# Mutating a minibinder against an SCP2 domain

The binder covers a largely helical surface, where methionines and small nonpolar residues lie among polar side chains and exposed backbone. This surface belongs to an SCP2 sterol-binding domain-containing protein from Myxococcota.

Target sequence: MSDVPETPKDFFTQYIPSRFEAMKSAFAGKTSAGSMVFRVSGAGEWTLTLEAGELVVSEGQKDDVIIQVTVSEDDFTPIFVQAALQQEDEPIKPEQQVMAFKAITVDEERAKLVRGIAGSVAFVVSDDEKVHKLVITPGAAKPNLDAPDCRLECSMNDFLDMQTGKQNPMQLAMGGKIKIVGNAQIPMALSGVFV

Starting binder: MSVKEKFEEALDYVGIEDENKKVLMRIFFEYMEKTMGKSEELREKFEKKFDEFTEEVKSSGKSKEEKRDDLVDFLMDFTKNEIHPFLDNQ

Computed backbone of the complex, before any changes:
């Protein structure tokens, strides 16, 4: 329990770097083609990059953004902390790497493809009592939080299974477990880059 | 027969009848085609592996759902193991 902090600041500035250190050899010598930005409305924003095999976390947004991720303060814990807690109970394998690192490990060509994707995609995640939302925006464009171009509607259990690698997102969509509403080009292009 | 035509036949083989699901598969395949268009060698490798995959699926006793999931696995595995390494070397 002490391993997963509950505040966004401690999560991105302490927990994420500690998880990276456990995987550091997989990133030896790599410098990211751009940055990944995490925003928690009302709490702050943090930028992740790789510099010569080292994870660098800074406050605010840098240029050269590949992916922006936005959640509300109320949705931070159910979306990020729950996924991290689920991963602590299982062995870490190369194919089950934390999603936070995928965007900063892509090559220049994939980074260019992502930056060319226009629009925002929202995961709309249901559990017994509430609906939680995480908005992904490729590139440096202003996130469309009010009216995202596409919604991916799924259960919390399926969302966590995708985040931990237990379920294939495309197979979930083919089986009707993810409902895609709006511009499907956006999530499908992202899926191709990050598979 | 072109790679695109072979892909469309595979959608029918695996019994994807929902047009919205077909559209999702086509969008993903378009991503693959953009990269395969940059390398004749990559496209030829895809075509050879895809021919082998479709023959195996046609002769299998698997359910439609299993064949559909196999097609998804094939496309994603090729993207991960062939397309992404190609892009990494550009």
């Amino acid at each position: 329990m002490s391993d997963v902090p509950e505040t966004p600041k401690d999560f991105f500035t302490q927990y994420i770097p500690s998880r990276f250190e456990a995987m550091k050899s997989a990133f030896a010598g790599k410098t990211s083609a751009g940055s990944m930005v995490f925003r928690v409305s009302g709490a702050g924003e943090w930028t992740l990059t790789l510099e010569a095999g080292e994870l660098v976390v800074s406050e605010g947004q840098k240029d050269d953004v590949i992916i922006q991720v936005t959640v509300s303060e109320d949705d931070f814990t159910p979306i990020f902390v729950q996924a991290a807690l689920q991963q602590e109970d299982e062995p870490i394998k190369p194919e089950q790497q934390v999603m936070a690192f995928k965007a900063i490990t892509v090559d220049e060509e994939r980074a260019k493809l992502v930056r060319g994707i226009a629009g925002s995609v929202a995961f709309v995640v249901s559990d017994d009592e509430k609906v939680h939302k995480l908005v992904i925006t490729p590139g440096a464009a202003k996130p469309n939080l009010d009216a995202p171009d596409c919604r991916l509607e799924c259960s919390m259990n399926d969302f966590l299974d995708m985040q931990t690698g237990k379920q294939n997102p495309m197979q979930l969509a083919m089986g009707g477990k993810i409902k895609i509403v709006g511009n499907a080009q956006i999530p499908m292009a992202l899926s191709g880059v990050f598979v | 027969m072109s790679v695109k035509e072979k892909f469309e036949e595979a959608l029918d083989y695996v019994g994807i009848e929902d047009e919205n699901k077909k559209v999702l598969m086509r969008i993903f395949f378009e991503y693959m085609e953009k990269t395969m268009g940059k390398s004749e060698e990559l496209r030829e490798k895809f075509e050879k592996k895809f021919d082998e995959f479709t023959e195996e699926v046609k002769s299998s006793g698997k359910s439609k759902e299993e064949k559909r999931d196999d097609l998804v696995d094939f496309l994603m595995d090729f993207t991960k193991n062939e397309i992404h390494p190609f892009l990494d070397n550009q």

All structures and effects on binding here are computed, not measured. The binder has 90 residues, so higher numbers belong to the target; lower numbers are the binder's unless marked otherwise. Each candidate is built from and compared with the running best, initially the starting binder.

## Arg68 to Lys, Val72 to Gln

What do these helix 4 mutations do?

They are expected to hurt. Lys68 still touches Met174 but lacks arginine's hydrogen bond to its backbone. Gln72 gives up valine's contact with Met170, and Asp69 separates from Gln171. A polar amide may suit this methionine surface poorly.

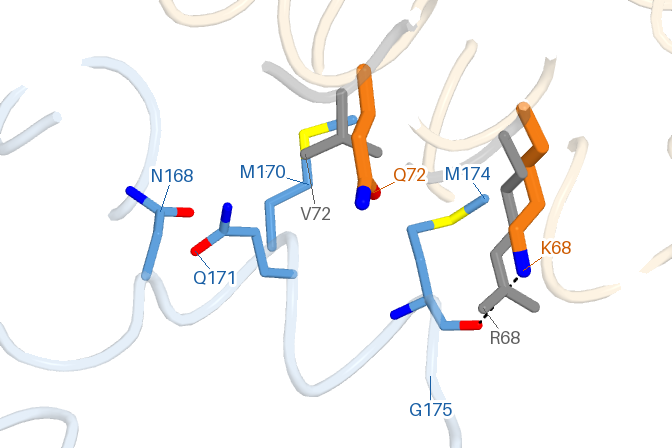
Arg68 to Lys and Val72 to Gln near Met170, Gln171 and Met174, with old side chains gray, new ones orange and target residues blue. In every panel, a dashed line is a polar contact in that particular model; the text counts only contacts that most of the models share.

## Tyr31 to Gln, Leu87 to Ala

How do two smaller side chains fare?

This is a much poorer predicted binder. Tyr31 lies against Gly192 and Val193, hydrogen-bonding to the Gly192 backbone, whereas glutamine reaches only Ala189. Ala87 leaves Arg110, which also loses its salt bridge to Asp88. A flat ring probably covers this exposed backbone better.

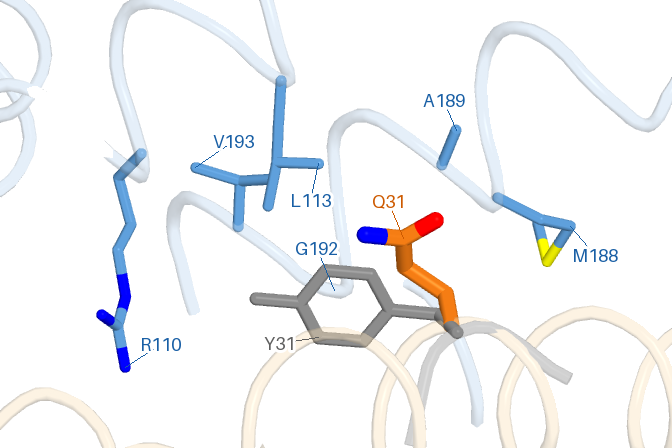
Tyr31 to Gln beside Ala189, Gly192 and Val193.

## Leu24 to Asn, Glu30 to Asp

What follows from an amide and a shorter acid in helix 2?

Binding becomes less likely, by the model. Leu24 nestles among Met174, Ile180 and Met188. Asn24 keeps Ile180 and hydrogen-bonds to the Ala173 and Ile178 backbones as the binder shifts. Position 30 hardly participates, suggesting that the new bonds cannot replace leucine's nonpolar burial.

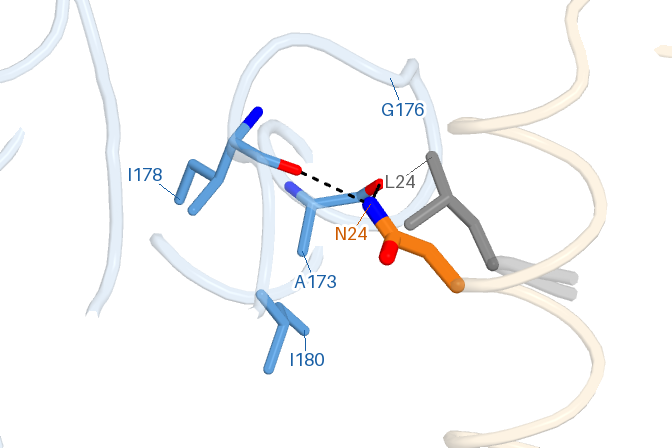
Leu24 to Asn near Ala173, Ile178 and Ile180, with the old binder overlaid on the new pose.

## Ile27 to Asn, Val72 to Ala

Does replacing two branched residues help?

The pair is predicted to be harmful. Position 27 loses Ala184 and position 72 loses Gln171, although Asp73 gains a hydrogen bond to Asn168. Thinner nonpolar packing at either site could be responsible.

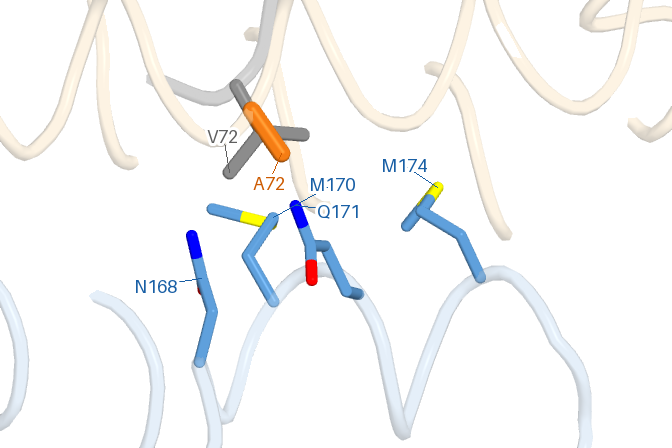
Val72 to Ala beside Met170 and Gln171.

## Arg68 to Tyr, His84 to Asp

What do a ring and an acid bring?

They are expected to hurt greatly. Originally, Arg68 bonds to the Met174 backbone and His84, in a loop, engages Arg110, Gly192, Val193 and Val195. The candidate cannot be placed reliably on the target, so no new contacts explain the result.

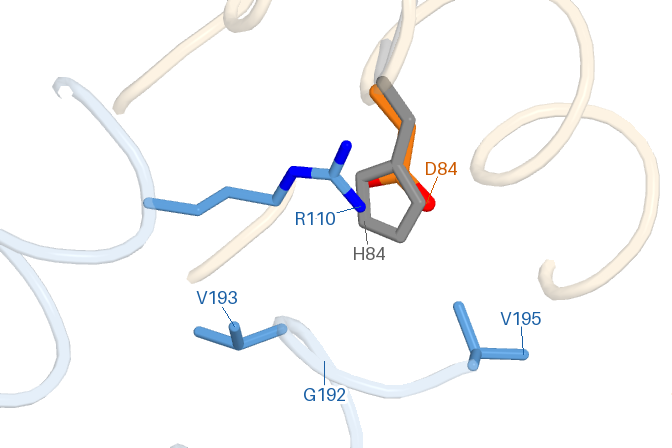
His84 to Asp near Arg110 and Val193, with the candidate overlaid on the earlier pose.

## Lys21 to Asn, Met25 to Leu

How does helix 2 respond to shorter side chains?

This is a better predicted binder and becomes the running best. Asn21 preserves lysine's hydrogen bond to the Met174 backbone, while Leu25 keeps Met174 but releases Met170. Met174 also trades Leu24 for Val72. Less flexible side chains may be cheaper to hold in place, though neither mutation is tested alone.

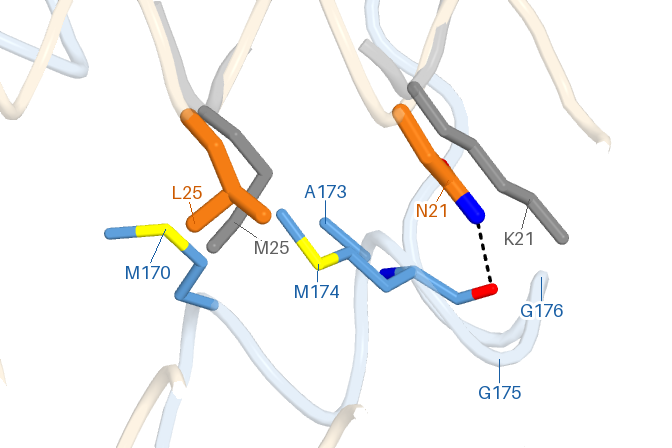
Lys21 to Asn and Met25 to Leu around Met170 and Met174.

## Ile27 to Asp, Asp69 to Asn

What if one acid is added and another removed?

The model makes binding far less likely. Asp27 only grazes Gln185 and Met188, where isoleucine sits snugly, while Asn69 retains the Gln171 contacts. The likelier culprit is charge replacing nonpolar bulk at 27.

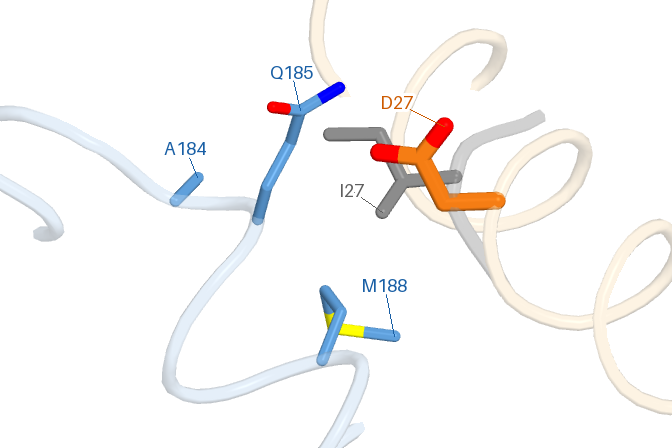
Ile27 to Asp facing Ala184, Gln185 and Met188.

## Asn21 to Ala, Asp69 to Asn

How does the same mutation at 69 fare with alanine at 21?

The combination is predicted to be very harmful. Ala21 cannot hydrogen-bond through its side chain and scarcely reaches Met174. The backbone bond from position 69 to Gln171 also disappears, so either site may contribute.

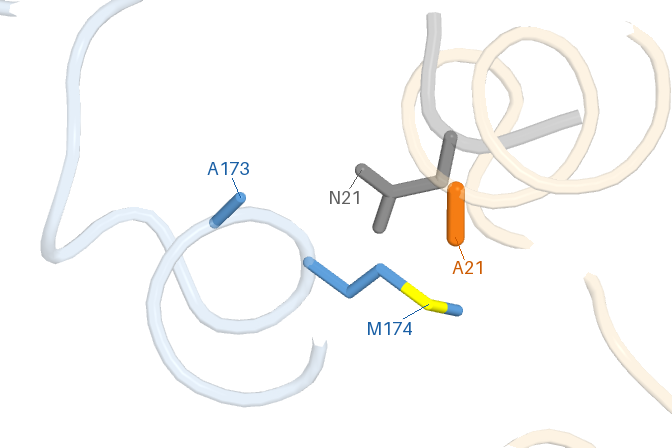
Asn21 to Ala beside Ala173 and Met174.

## Leu25 to Phe, Val72 to Phe

What comes of adding two aromatic rings?

A far poorer predicted binder results. Phe25 stays on Met174 and Phe72 adds Asn168, but Phe28 loses Met170 and Tyr31 loses its bond to Gly192. The extra bulk may push neighbors out of position.

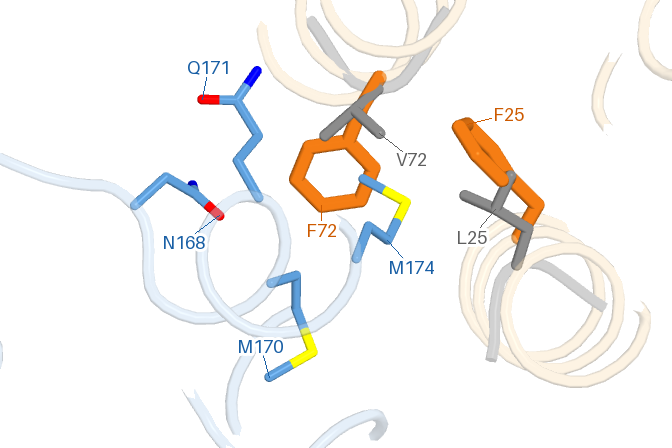
Leu25 to Phe and Val72 to Phe near Asn168, Met170 and Met174.

## Asp73 to Asn, His84 to Phe

Can similar shapes with different chemistry substitute?

These are expected to hurt badly. Asn73 still bonds to Gln171. Phe84 keeps histidine's packing without its hydrogen bonds, and Tyr31 moves from Gly192 and Val193 to Ala189. That indirect disturbance may matter more than the bonds lost at 84.

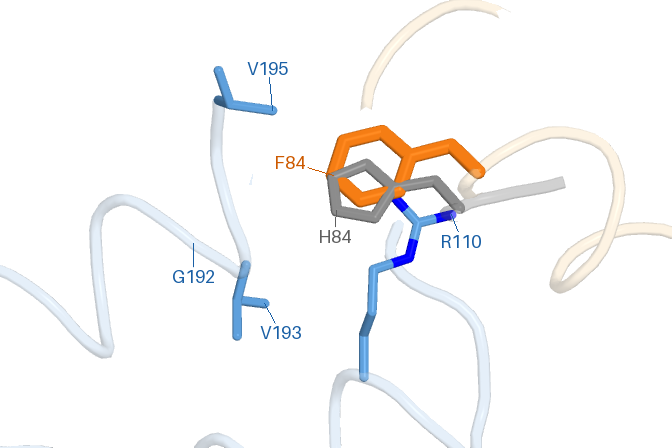
His84 to Phe among Arg110, Val193 and Val195.

## Leu25 to Met, Phe28 to Ile

What happens when methionine returns alongside a new isoleucine?

The candidate is less likely to bind, by the model. Met25 still meets Met174. Ile28 holds Met170 and Met188 but misses Gly192, and Tyr31 loses its bond there. Phenylalanine's longer reach may be what spans this patch.

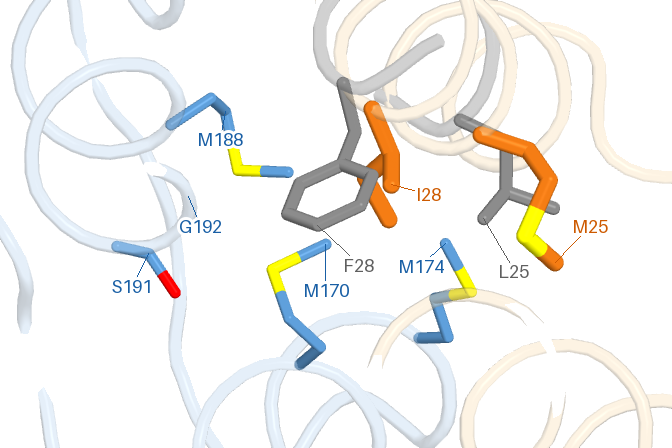
Leu25 to Met and Phe28 to Ile near Met174, Met188 and Gly192.

## Leu25 to Gln, Ile27 to Gly

How do glutamine and glycine serve in helix 2?

They are predicted to be strongly harmful. Gln25 remains against Met174, but Gly27 forfeits nearly all contact with Gln185 and Met188. Asn21, Tyr31 and Arg68 lose their bonds to the target backbone, although Asn20 gains one. Glycine may also loosen the helix.

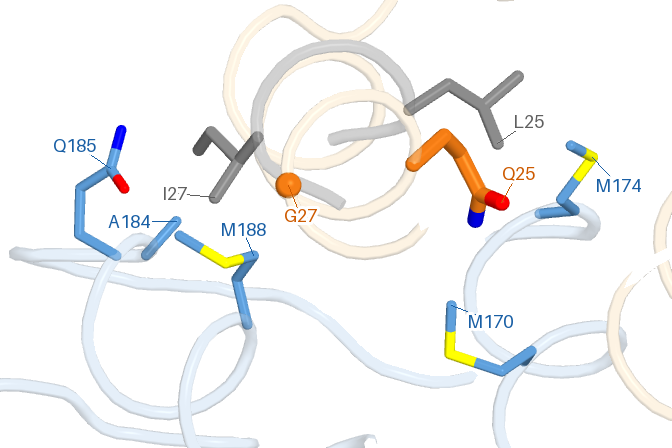
Leu25 to Gln and Ile27 to Gly near Met174, Gln185 and Met188.

## Asn21 to Gln, Arg68 to Met

Do a longer amide and one less charge matter?

Together they are expected to hurt. Gln21 reproduces asparagine's contacts, while Met68 touches Met174 without bonding to its backbone. That bond is the visible loss, but this pair alone cannot establish the cause.

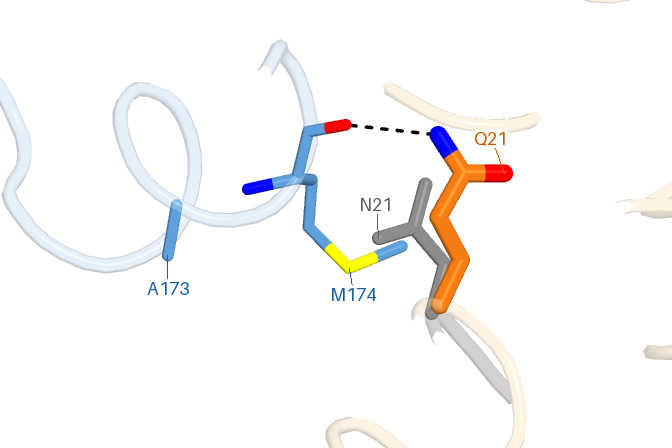
Asn21 to Gln beside Ala173 and Met174.

## Glu30 to Leu, Arg68 to Met

What if Met68 comes with leucine at 30 instead?

This pair is predicted to be harmless but no improvement, so the running best stays. Position 30 has no lasting target contact either way, and Met68 again lacks the hydrogen bond. The bond therefore looks dispensable, which points to Gln21 in the previous candidate, perhaps through its extra flexibility.

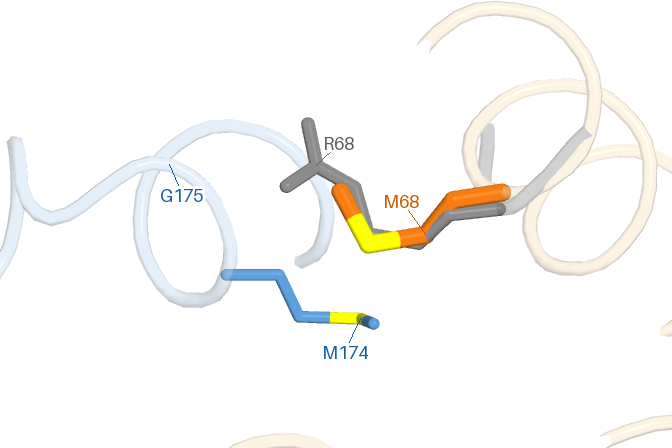
Arg68 to Met beside Met174 and Gly175.

## Met76 to Gln, Leu87 to Asp

What does making two nonpolar residues polar do?

It is expected to help, and both mutations join the running best. Gln76 leaves Met170, keeps Val195 and hydrogen-bonds to Asn168, plausibly suiting this partly polar edge. Asp87 withdraws from Arg110. Tyr31 gains a bond to the Val193 backbone, while His84 loses its hydrogen bonds, suggesting that they are not essential. Neither mutation can take sole credit.

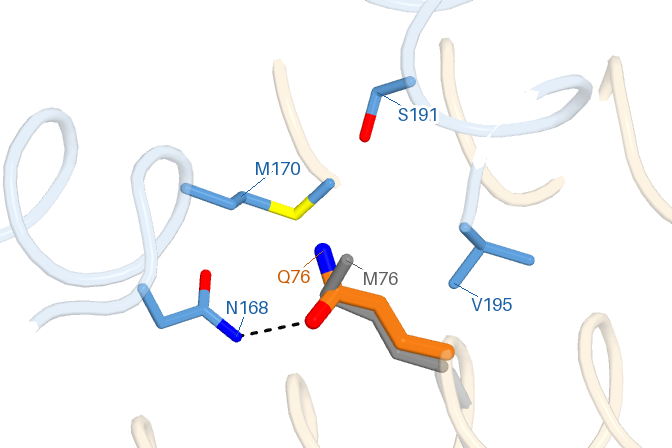
Met76 to Gln near Asn168, Met170 and Val195.

## Leu25 to Ser, Phe86 to Leu

What is the effect of trimming a helix residue and a loop residue?

Binding is much less likely, by the model. Ser25 still touches Met174, but Leu86 loses the ring's contact with the target's Phe27. Arg68 also loses its bond to Met174. Reduced nonpolar coverage at either mutated site is a plausible cause.

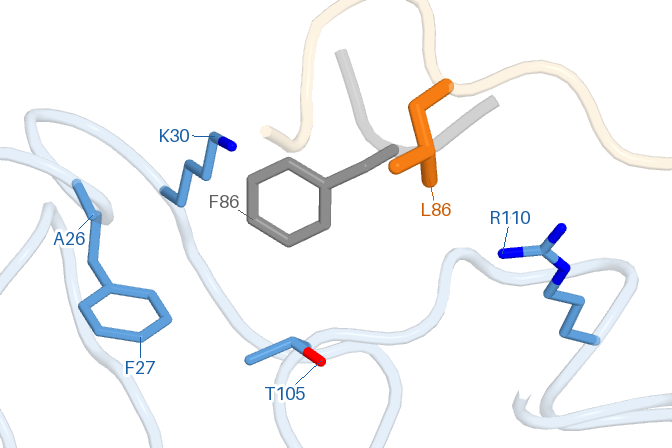
Phe86 to Leu near the target's Phe27, Lys30 and Arg110.

## What this target wants

The best design carries Lys21 to Asn, Met25 to Leu, Met76 to Gln and Leu87 to Asp, and is a far better predicted binder than the start.

Final sequence: MSVKEKFEEALDYVGIEDENNKVLLRIFFEYMEKTMGKSEELREKFEKKFDEFTEEVKSSGKSKEEKRDDLVDFLQDFTKNEIHPFDDNQ

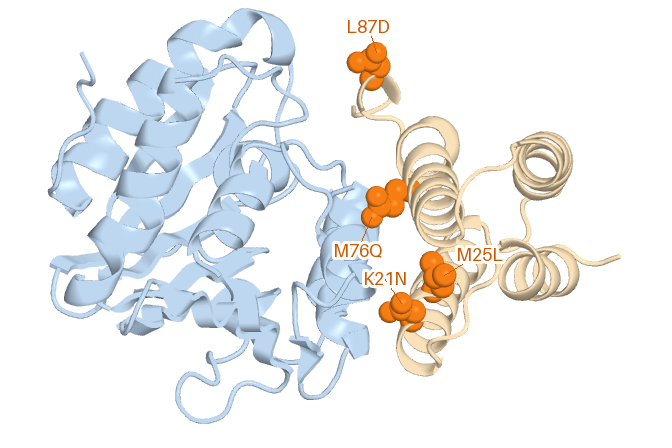
The final complex, with the target pale blue, the binder pale orange and mutated side chains as orange spheres.

The predictions favor a nonpolar core: medium aliphatic residues at 24, 25 and 27 against Ile180, Met174 and Met188, compact valine at 72 beside Met170, and aromatic rings at 28 and 31 over Gly192. In the loop, they favor histidine at 84 by Arg110 and phenylalanine at 86 against the target's Phe27.

Around that core, they favor polar partners: Asn21 for the Met174 backbone, Asp69 and Asp73 for Gln171, and Gln76 for Asn168. Position 68 appears to tolerate methionine.

Because mutations come in pairs, individual preferences remain inferences. Still, the predictions argue against polar or tiny residues in the core, added rings at 25 and 72, and aspartate or phenylalanine at 84.